# Nanobody design against an Asticcacaulis p15/PC4 family protein

The target is a transcriptional coactivator p15/PC4 family protein from Asticcacaulis.

Target sequence: MSDLPLPIGHVTKNATEEIRVALQEYKGLKLADIRVYGRFSAAKTFAPTAKGISFNPALLPELITLLQAAEAEARKRGLMGGGDA

Starting nanobody, numbered sequentially along the chain: QVQLQESGGGLVQAGGSLRLSCTTSGLTLDSYLLSWFRQAPGEEREFVGAILDFPRFTDYADSVKGRFTISRDNAKNTFYLQMNSLKTEDTAVYYCAATPYSRFRGGEEPDYWGQGTQVTVSS

Backbone model:
């Protein structure tokens, strides 16, 4: 049994922000958390912001399916290019 | 009206320990990102560490990791900085601070600050 919180990973959002995925526990509830972390003050640390969601991990399969569909549609429409695309 | 007041600073020999207290009023500790900063003379104010209840978050500056620990006592409306294995470079004015988590978006300074307490570590 792993202790919570369990960080899964992050994606760079921009120069000052990351999107982090973690498994969390709050008042006995097990949660999946997807959240923007931003620089805290002028410090070099990143701290959680209020921009995020926590939800029942049982919803992950359906959410993954929707994200995969969004990726496919974005590729079809040519939306996956960087600033040069 | 939110107020923060540090206590417990003083003179300590290198290798010693000291616990700072931040007594608060007008806030609920669980709803705030609780943090400690320090400033040595002629230096910029530096992050020491922070904790948050949910999402559960704890982080410390590299220079203090493994030596300093933040804790809190909700019943006393007080949070603490336990400083162990103190070094002369830890000499600074220490400030406690609180950020209402519901409004934190990244990049902003803490909303509420204490007055500061001096910690002096002698060799």
């Amino acid at each position: 049994m792993s202790d919570l919180p369990l960080p899964i990973g992050h994606v760079t959002k921009n120069a000052t922000e990351e999107i982090r995925v973690a498994l969390q526990e709050y008042k006995g509830l097990k949660l999946a958390d997807i959240r923007v972390y931003g620089r805290f003050s002028a410090a070099k640390t990143f701290a959680p912001t209020a921009k995020g969601i926590s939800f029942n991990p049982a919803l992950l399969p359906e959410l993954i399916t929707l994200l995969q569909a969004a990726e496919a549609e974005a590729r079809k429409r040519g939306l996956m290019g960087g600033g040069d695309a | 009206q939110v107020q923060l007041q540090e206590s417990g600073g003083g003179l300590v020999q290198a290798g010693g320990s000291l616990r700072l207290s931040c007594t608060t009023s007008g806030l609920t500790l669980d709803s705030y990102l609780l943090s400690w900063f320090r400033q040595a003379p002629g230096e910029e104010r530096e992050f020491v560490g922070a904790i948050l209840d949910f999402p559960r978050f704890t982080d410390y500056a590299d220079s203090v990791k493994g030596r300093f620990t933040i804790s809190r006592d909700n019943a006393k409306n007080t949070f603490y900085l336990q400083m162990n294995s103190l070094k002369t470079e830890d000499t600074a004015v220490y400030y406690c601070a609180a950020t209402p988590y519901s409004r934190f978006r990244g990049g902003e300074e803490p909303d509420y600050w204490g007055q500061g307490t001096q910690v002096t570590v002698s060799s």

All structures here are predicted, and every binding outcome is computed from them rather than measured.

## CDR2 and its neighboring loops

Step 1 changes the binder's arginine 56 to threonine, threonine 99 to leucine and glycine 106 to alanine. The prediction is a gain in affinity, and this becomes the working design. Thr56 gives up arginine's hydrogen bond to the backbone of target Leu4, but keeps the contacts with target Pro5 and Gln24 and adds a side-chain hydrogen bond to Gln24. Ala106 rests against target Thr16 and Gly38, where glycine made little contact, while Leu99 still only grazes target Phe40. Nearby, binder Asp53 gains a hydrogen bond to target Tyr26, and binder Phe54 leaves target Ser54. No single edit can be credited.

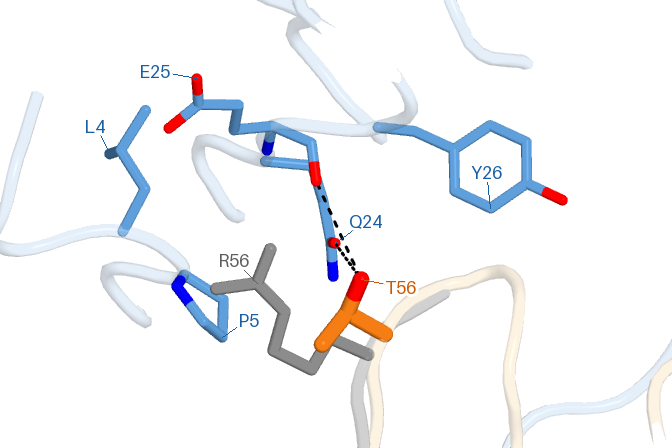
Arginine 56 to threonine near target Leu4, Pro5 and Gln24, with the old side chain gray, the new one orange and target residues blue. Each close-up shows one of several predicted models, with close polar atoms joined by dashes; a bond that most other predictions lack is treated as absent in the text.

Step 2 tests aspartate 59 to glutamine, and predicted binding is weaker than that of the working design, so Asp59 stays. Glutamine still touches target Thr45 but loses the hydrogen bond to it. The short carboxylate probably meets that hydroxyl better than a longer, neutral amide does.

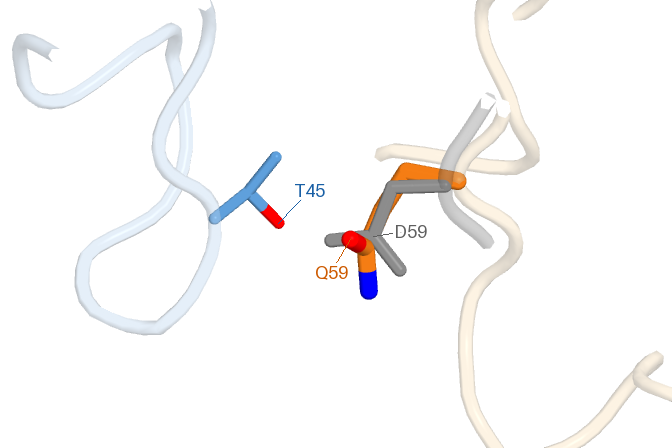
Aspartate 59 to glutamine beside target Thr45.

In step 3, aspartate 53 to glycine, phenylalanine 54 to leucine and serine 102 to glutamate shift predicted binding sharply for the worse. No reliable complex emerges, so the new contacts are unknown. The edits remove the carboxylate that bonds to target Tyr26 and the ring that lies against target Tyr26 and Leu31, and either could matter. Ser102 only brushes target Ala50.

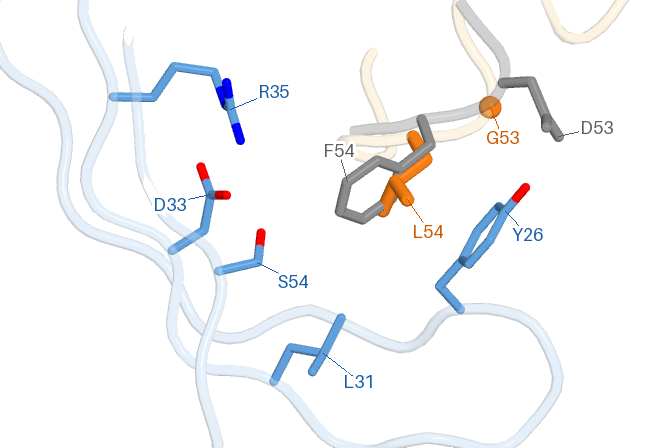
Phenylalanine 54 to leucine and aspartate 53 to glycine near target Tyr26 and Leu31.

Step 4 combines serine 35 to glutamate, aspartate 59 to serine and alanine 106 to valine. The likely result is a large loss in affinity, with no dependable placement on the target. Glutamate may bury a charge against target Phe40, serine may fall short of target Thr45, and valine may crowd target Thr16 and Gly38.

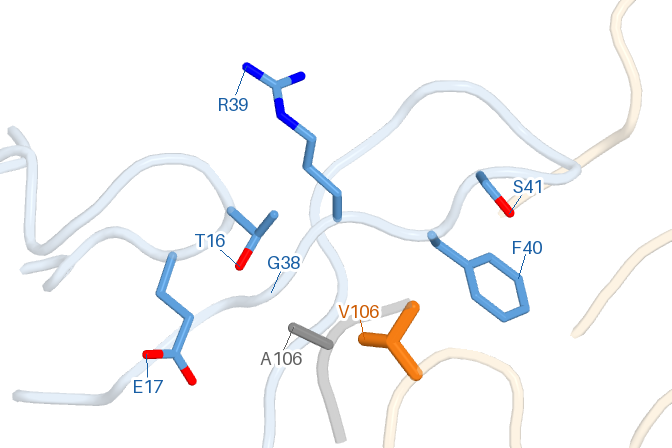
Alanine 106 to valine near target Thr16 and Gly38.

## The patch around target Phe40 and Pro48

Step 5 assesses leucine 33 to isoleucine, whose modelled binding is stronger than that of the working design. The edit is carried forward. Ile33 keeps the contact with target Phe40 and drops the one with Ala47, while binder Phe57 picks up target Thr45. Branching closer to the backbone may let this hydrophobic patch settle better, though the contacts alone do not clearly explain the gain.

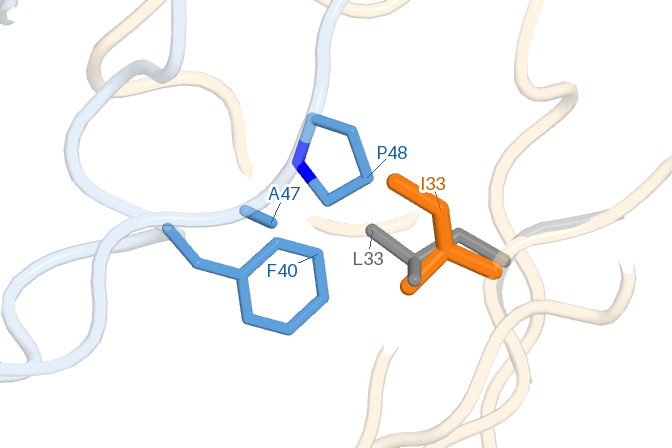
Leucine 33 to isoleucine near target Phe40, Ala47 and Pro48.

In step 6, leucine 52 to asparagine, phenylalanine 57 to arginine and leucine 99 to histidine move predicted binding far in the unfavorable direction, and the binding position becomes uncertain. In the working design, Leu52 and Phe57 both cover target Pro48, and Phe57 extends along target Thr45, Phe46 and Ala47. Polar replacements probably suit this largely nonpolar surface poorly.

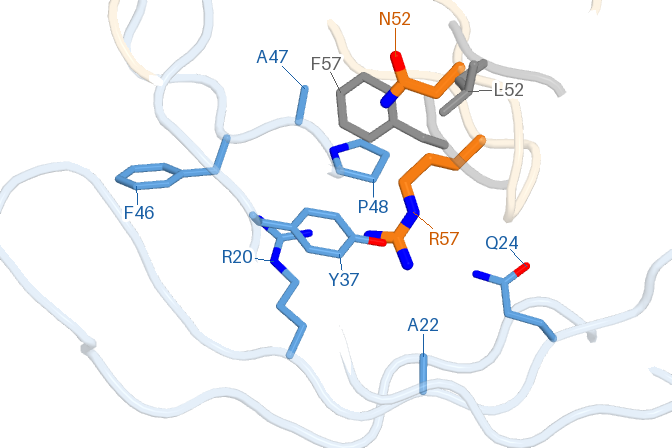
Phenylalanine 57 to arginine and leucine 52 to asparagine, overlaid on the earlier pose near target Phe46, Ala47 and Pro48.

## CDR3 along the target's loops

Step 7 changes glycine 107 to histidine, and the prediction is a large loss in affinity. His107 keeps the backbone-to-backbone hydrogen bond with target Arg39, adds contact with target Thr16 and Arg39, and bonds to the backbone of target Ser41. These extra contacts do not explain the loss. One possibility is that the loop needs a backbone shape that glycine adopts more easily.

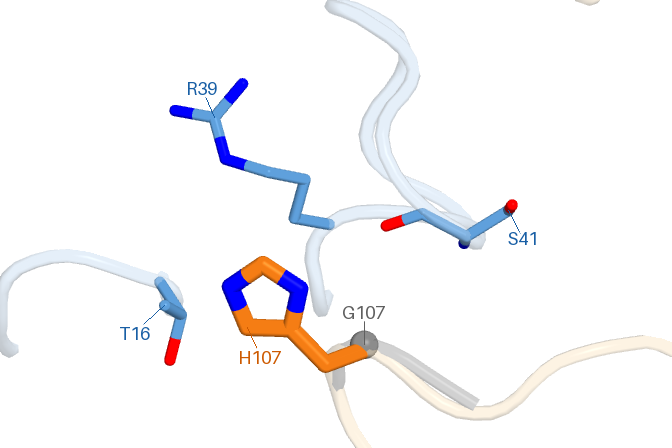
Glycine 107 to histidine among target Thr16, Arg39 and Ser41.

The step 8 variant carries isoleucine 33 to glutamate, tyrosine 101 to valine and glutamate 108 to leucine, and its predicted binding is far weaker than the working design's. The model cannot place it with confidence. A charge facing target Phe40 is a plausible cause. Valine also lacks the reach of Tyr101, which spans target Pro48 to Ala50 and bonds to target Arg35. Glu108 binds target Ser41 through its backbone, so its side chain may matter less.

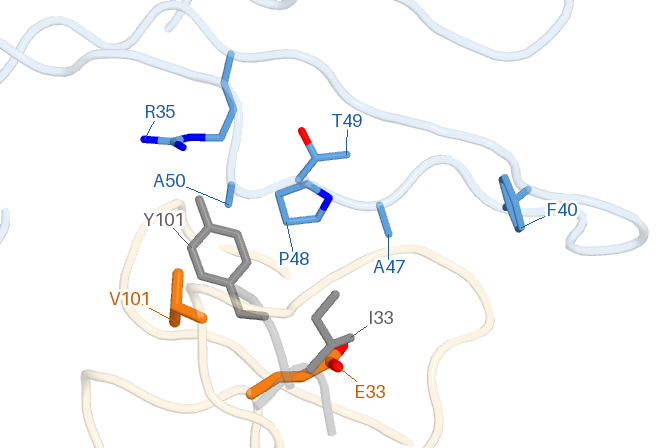
Tyrosine 101 to valine and isoleucine 33 to glutamate near target Arg35, Phe40 and Pro48.

In step 9, proline 100 to lysine, tyrosine 101 to leucine and glutamate 108 to glutamine shift predicted binding favorably, and all three join the working design. Leu101 stays against target Thr49 and Ala50, but gives up tyrosine's contact with target Pro48 and its hydrogen bonds to target Arg35 and the Thr49 backbone. Those bonds are therefore dispensable in this combination. Gln108 keeps the backbone bond to target Ser41, and position 100 has no lasting target contact before or after. Binder Leu99 now sits against target Phe40, perhaps because removing the adjacent proline lets the loop adjust.

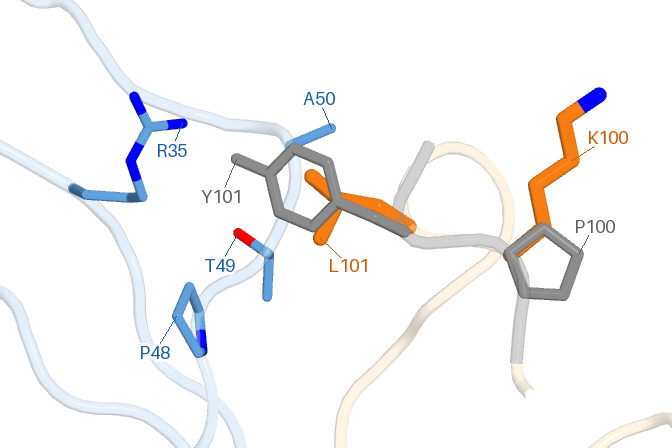
Tyrosine 101 to leucine and proline 100 to lysine near target Arg35, Thr49 and Ala50.

## CDR2 against the target's strands

Step 10 makes serine 35 to leucine, phenylalanine 57 to methionine and alanine 106 to leucine. Affinity is expected to fall steeply, and no trustworthy complex forms. Methionine lacks the flat ring that covers target Tyr37 and Phe46 to Pro48. The leucines may also overfill the spaces beside target Phe40 and Gly38, in line with the larger residues tried there in step 4.

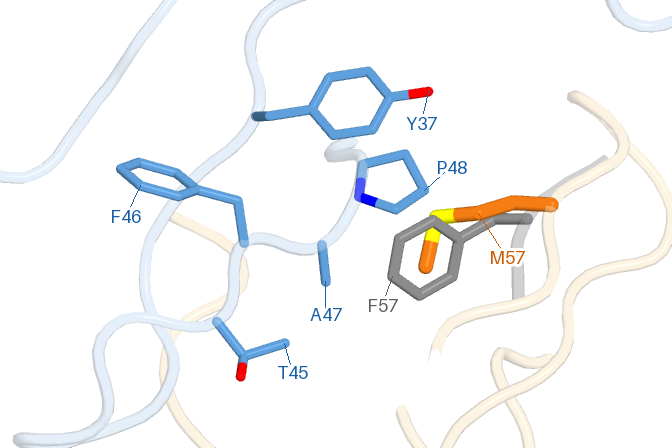
Phenylalanine 57 to methionine near target Tyr37, Phe46, Ala47 and Pro48.

Step 11 assesses aspartate 53 to leucine, phenylalanine 54 to leucine and aspartate 59 to asparagine. Modelled binding is much weaker than the working design's, with no settled orientation. Leu53 cannot hydrogen-bond to target Tyr26, Leu54 offers less surface to target Tyr26 and Leu31, and Asn59 removes the charge beside target Thr45. Their separate effects are unknown.

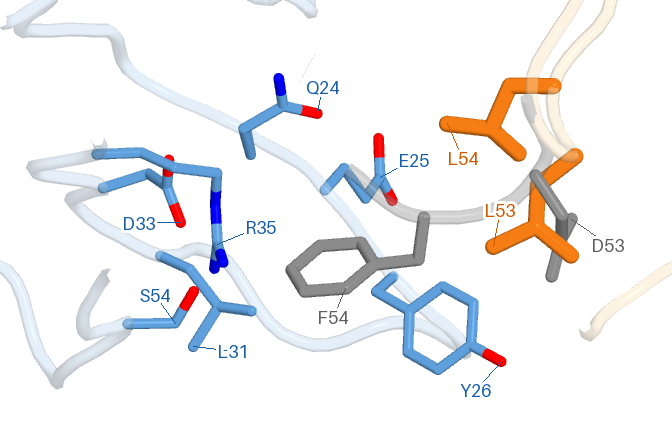
Phenylalanine 54 to leucine and aspartate 53 to leucine, overlaid on the earlier pose near target Tyr26 and Leu31.

In step 12, threonine 56 to valine, phenylalanine 57 to valine and proline 110 to glycine push predicted binding strongly downward, leaving the arrangement of the complex unclear. Val56 has threonine's shape but no hydroxyl to offer target Gln24. The other edits remove nonpolar surface, from the target's Tyr37 and Pro48 patch at position 57 and from target Phe40 at position 110.

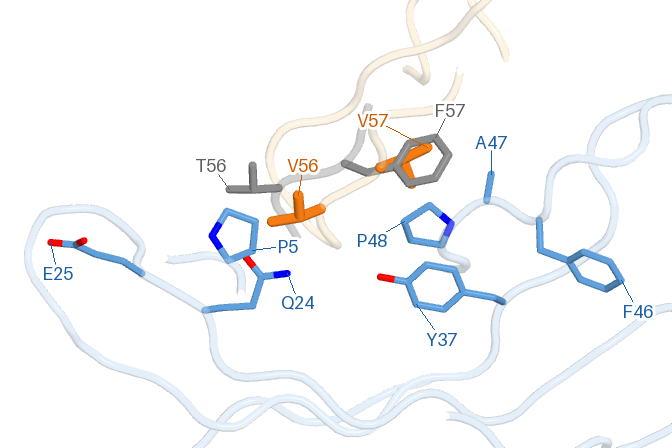
Phenylalanine 57 to valine and threonine 56 to valine, overlaid on the earlier pose near target Gln24, Tyr37 and Pro48.

Step 13 changes only proline 55 to glutamate. The forecast is a large loss in affinity, without a credible docking position. Pro55 nestles against target Arg35 and Pro48. Although glutamate could in principle pair with the arginine, proline's compact ring and its restraint on the loop appear more valuable.

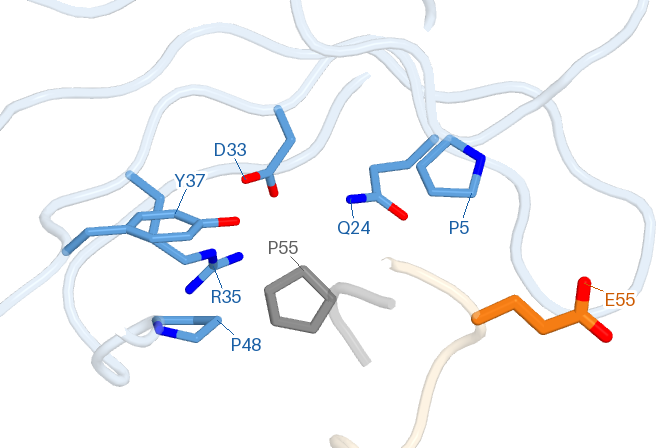
Proline 55 to glutamate, overlaid on the earlier pose near target Asp33, Arg35 and Pro48.

The step 14 variant has phenylalanine 54 to glycine, and it is predicted to bind far more weakly than the working design. Its position on the target is unresolved. Glycine removes the whole side chain that meets target Tyr26, Leu31 and Ser54, and may loosen the loop too. This single edit shows that the prediction depends heavily on Phe54.

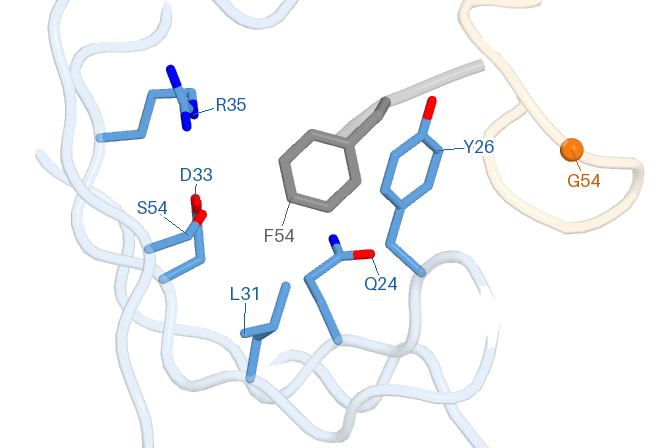
Phenylalanine 54 to glycine, overlaid on the earlier pose near target Tyr26, Leu31 and Ser54.

In step 15, isoleucine 33 to valine, phenylalanine 54 to tyrosine and phenylalanine 104 to leucine shift computed binding markedly for the worse. Conservative as they are, the edits yield no reliable complex. Phe104 lies across target Gly38, Phe40 and Ala47 to Thr49, so shrinking it along with Ile33 may leave a gap over Phe40. The added hydroxyl at position 54 may also fit poorly near target Leu31.

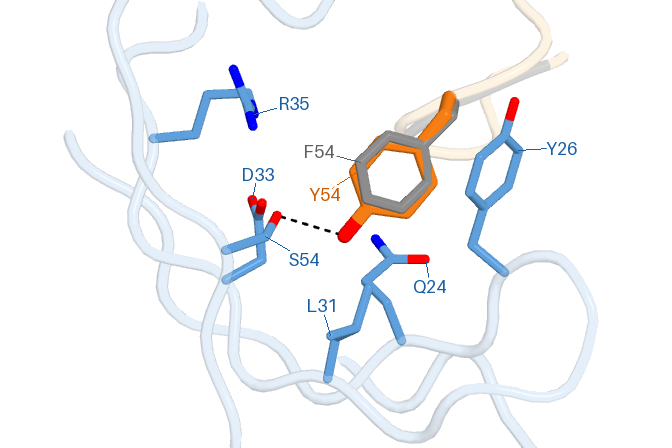
Phenylalanine 54 to tyrosine near target Tyr26, Leu31 and Ser54.

Step 16 changes proline 55 to tryptophan, and the prediction is again a large loss in affinity with an uncertain pose. The indole may be too bulky for the space by target Arg35 and Pro48. Since glutamate and tryptophan each fare badly alone, proline's small size or fixed backbone probably matters.

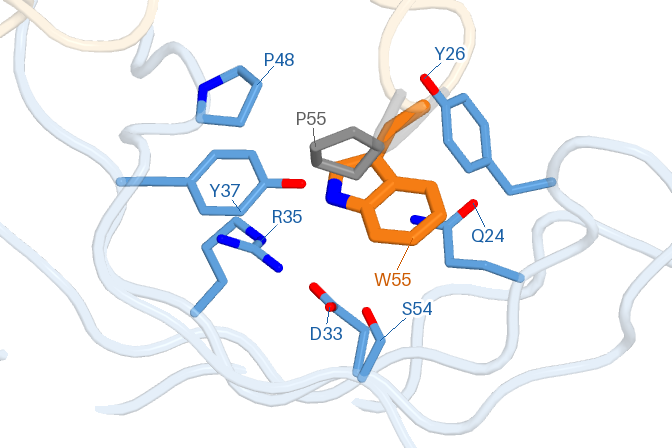
Proline 55 to tryptophan near target Arg35, Tyr37 and Pro48.

## CDR contacts with target Phe40, Ser41 and Arg35

Step 17 assesses isoleucine 33 to valine, glycine 107 to serine and glutamate 109 to serine. Predicted binding is far weaker than the working design's. Val33 only skims target Phe40, Ser107 loses the backbone bond to target Arg39, and Ser109 loses glutamate's hydrogen bond to target Ser41. Binder Phe104 also comes away from target Gly38 and Phe40, while framework Phe37 moves from target Ser41 to Ala42. Together these changes suggest that the binder's hold on this target loop slips.

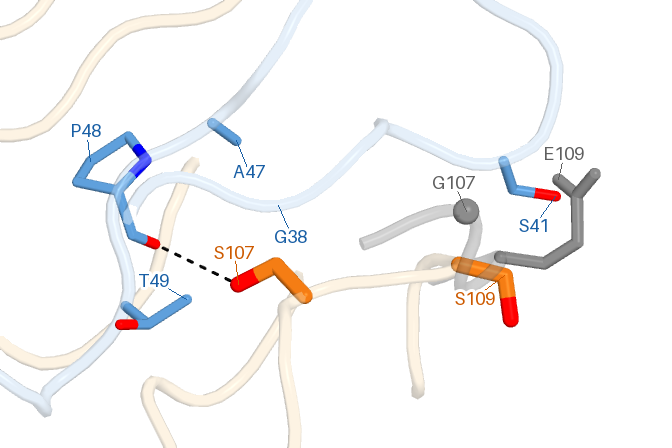
Glycine 107 to serine and glutamate 109 to serine near target Gly38 and Ser41, with the old binder overlaid on the new pose.

In step 18, phenylalanine 54 to leucine, proline 55 to tyrosine and leucine 101 to tyrosine move predicted binding sharply downward. Tyr55 keeps proline's contacts, reaches target Gln24 and Asp33, and bonds to target Arg35. Tyr101 regains target Pro48 and bonds to the backbone of target Thr49 and Ala50, and binder Ala106 gains target Glu17. However, Leu54 retains only target Tyr26, binder Asp53 loses its bond to that residue, and binder Thr56 loses its bonds to target Gln24. The new contacts apparently cannot make up for disturbing CDR2.

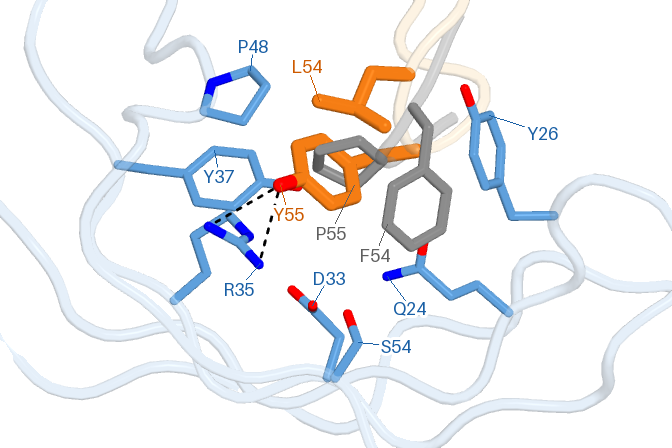
Proline 55 to tyrosine and phenylalanine 54 to leucine near target Gln24, Tyr26, Asp33 and Arg35.

Step 19 combines isoleucine 33 to valine, phenylalanine 57 to tyrosine and phenylalanine 104 to leucine. A large loss in affinity is predicted, and the binder finds no convincing placement. The edits at 33 and 104 recur from step 15, which casts suspicion on thinner coverage of target Phe40 without isolating it. The hydroxyl of Tyr57 may add a cost near target Tyr37 and Phe46.

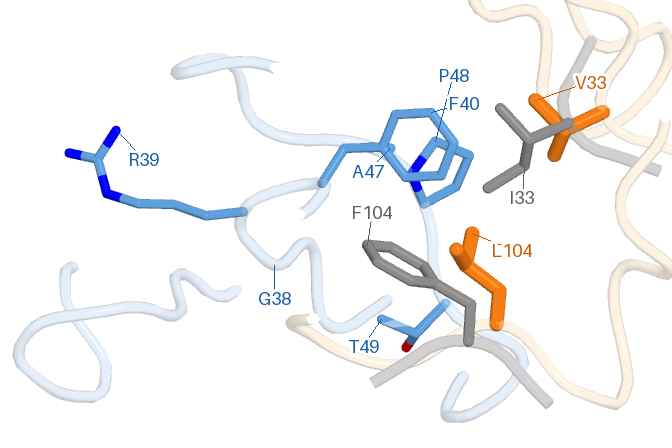
Phenylalanine 104 to leucine and isoleucine 33 to valine near target Phe40, Ala47 and Pro48.

## The whole interface

The best design overall is the working design from step 9, which holds the edits of steps 1, 5 and 9. Its predicted binding is far better than the starting nanobody's, and its modelled interface is moderately confident.

Final sequence: QVQLQESGGGLVQAGGSLRLSCTTSGLTLDSYILSWFRQAPGEEREFVGAILDFPTFTDYADSVKGRFTISRDNAKNTFYLQMNSLKTEDTAVYYCAALKLSRFRAGQEPDYWGQGTQVTVSS

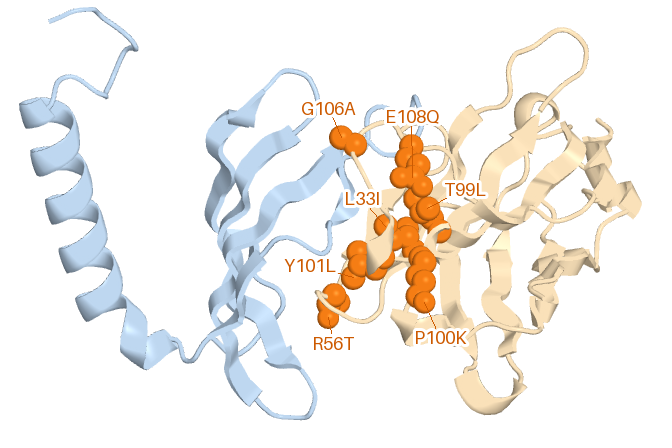
The final complex, with the target pale blue, the binder pale orange and side chains that differ from the start as orange spheres.

The predictions favor close, mostly nonpolar coverage of target Phe40 and the stretch from Ala47 to Ala50. Binder Ile33, Leu99, Phe104, Pro110 and framework Phe37 and Phe47 surround Phe40, along with the small Ser35. Binder Leu52, Pro55, Phe57 and Phe104 cover target Pro48, and Leu101 meets target Thr49 and Ala50. Single edits support isoleucine over leucine at 33, proline at 55, and phenylalanine at 54 against target Tyr26 and Leu31. The case for phenylalanine at 57 and 104 rests on combined edits.

Around this core, the predictions favor hydrogen bonds from binder Asp53 to target Tyr26, Thr56 to target Gln24, Asp59 to target Thr45 and Glu109 to target Ser41. Of these, only Asp59 is tested alone. CDR3 also pairs its backbone with target Arg39 and Ser41, and does best with alanine at 106 and glycine at 107.

The models argue against putting charges on the nonpolar patch, shrinking the aromatic side chains at 54, 57 and 104, and adding bulk at 35, 55, 106 or 107. Extra hydrogen bonds are no guarantee of better predicted binding, and this target appears to reward a snug fit that preserves the shapes of the binder's loops.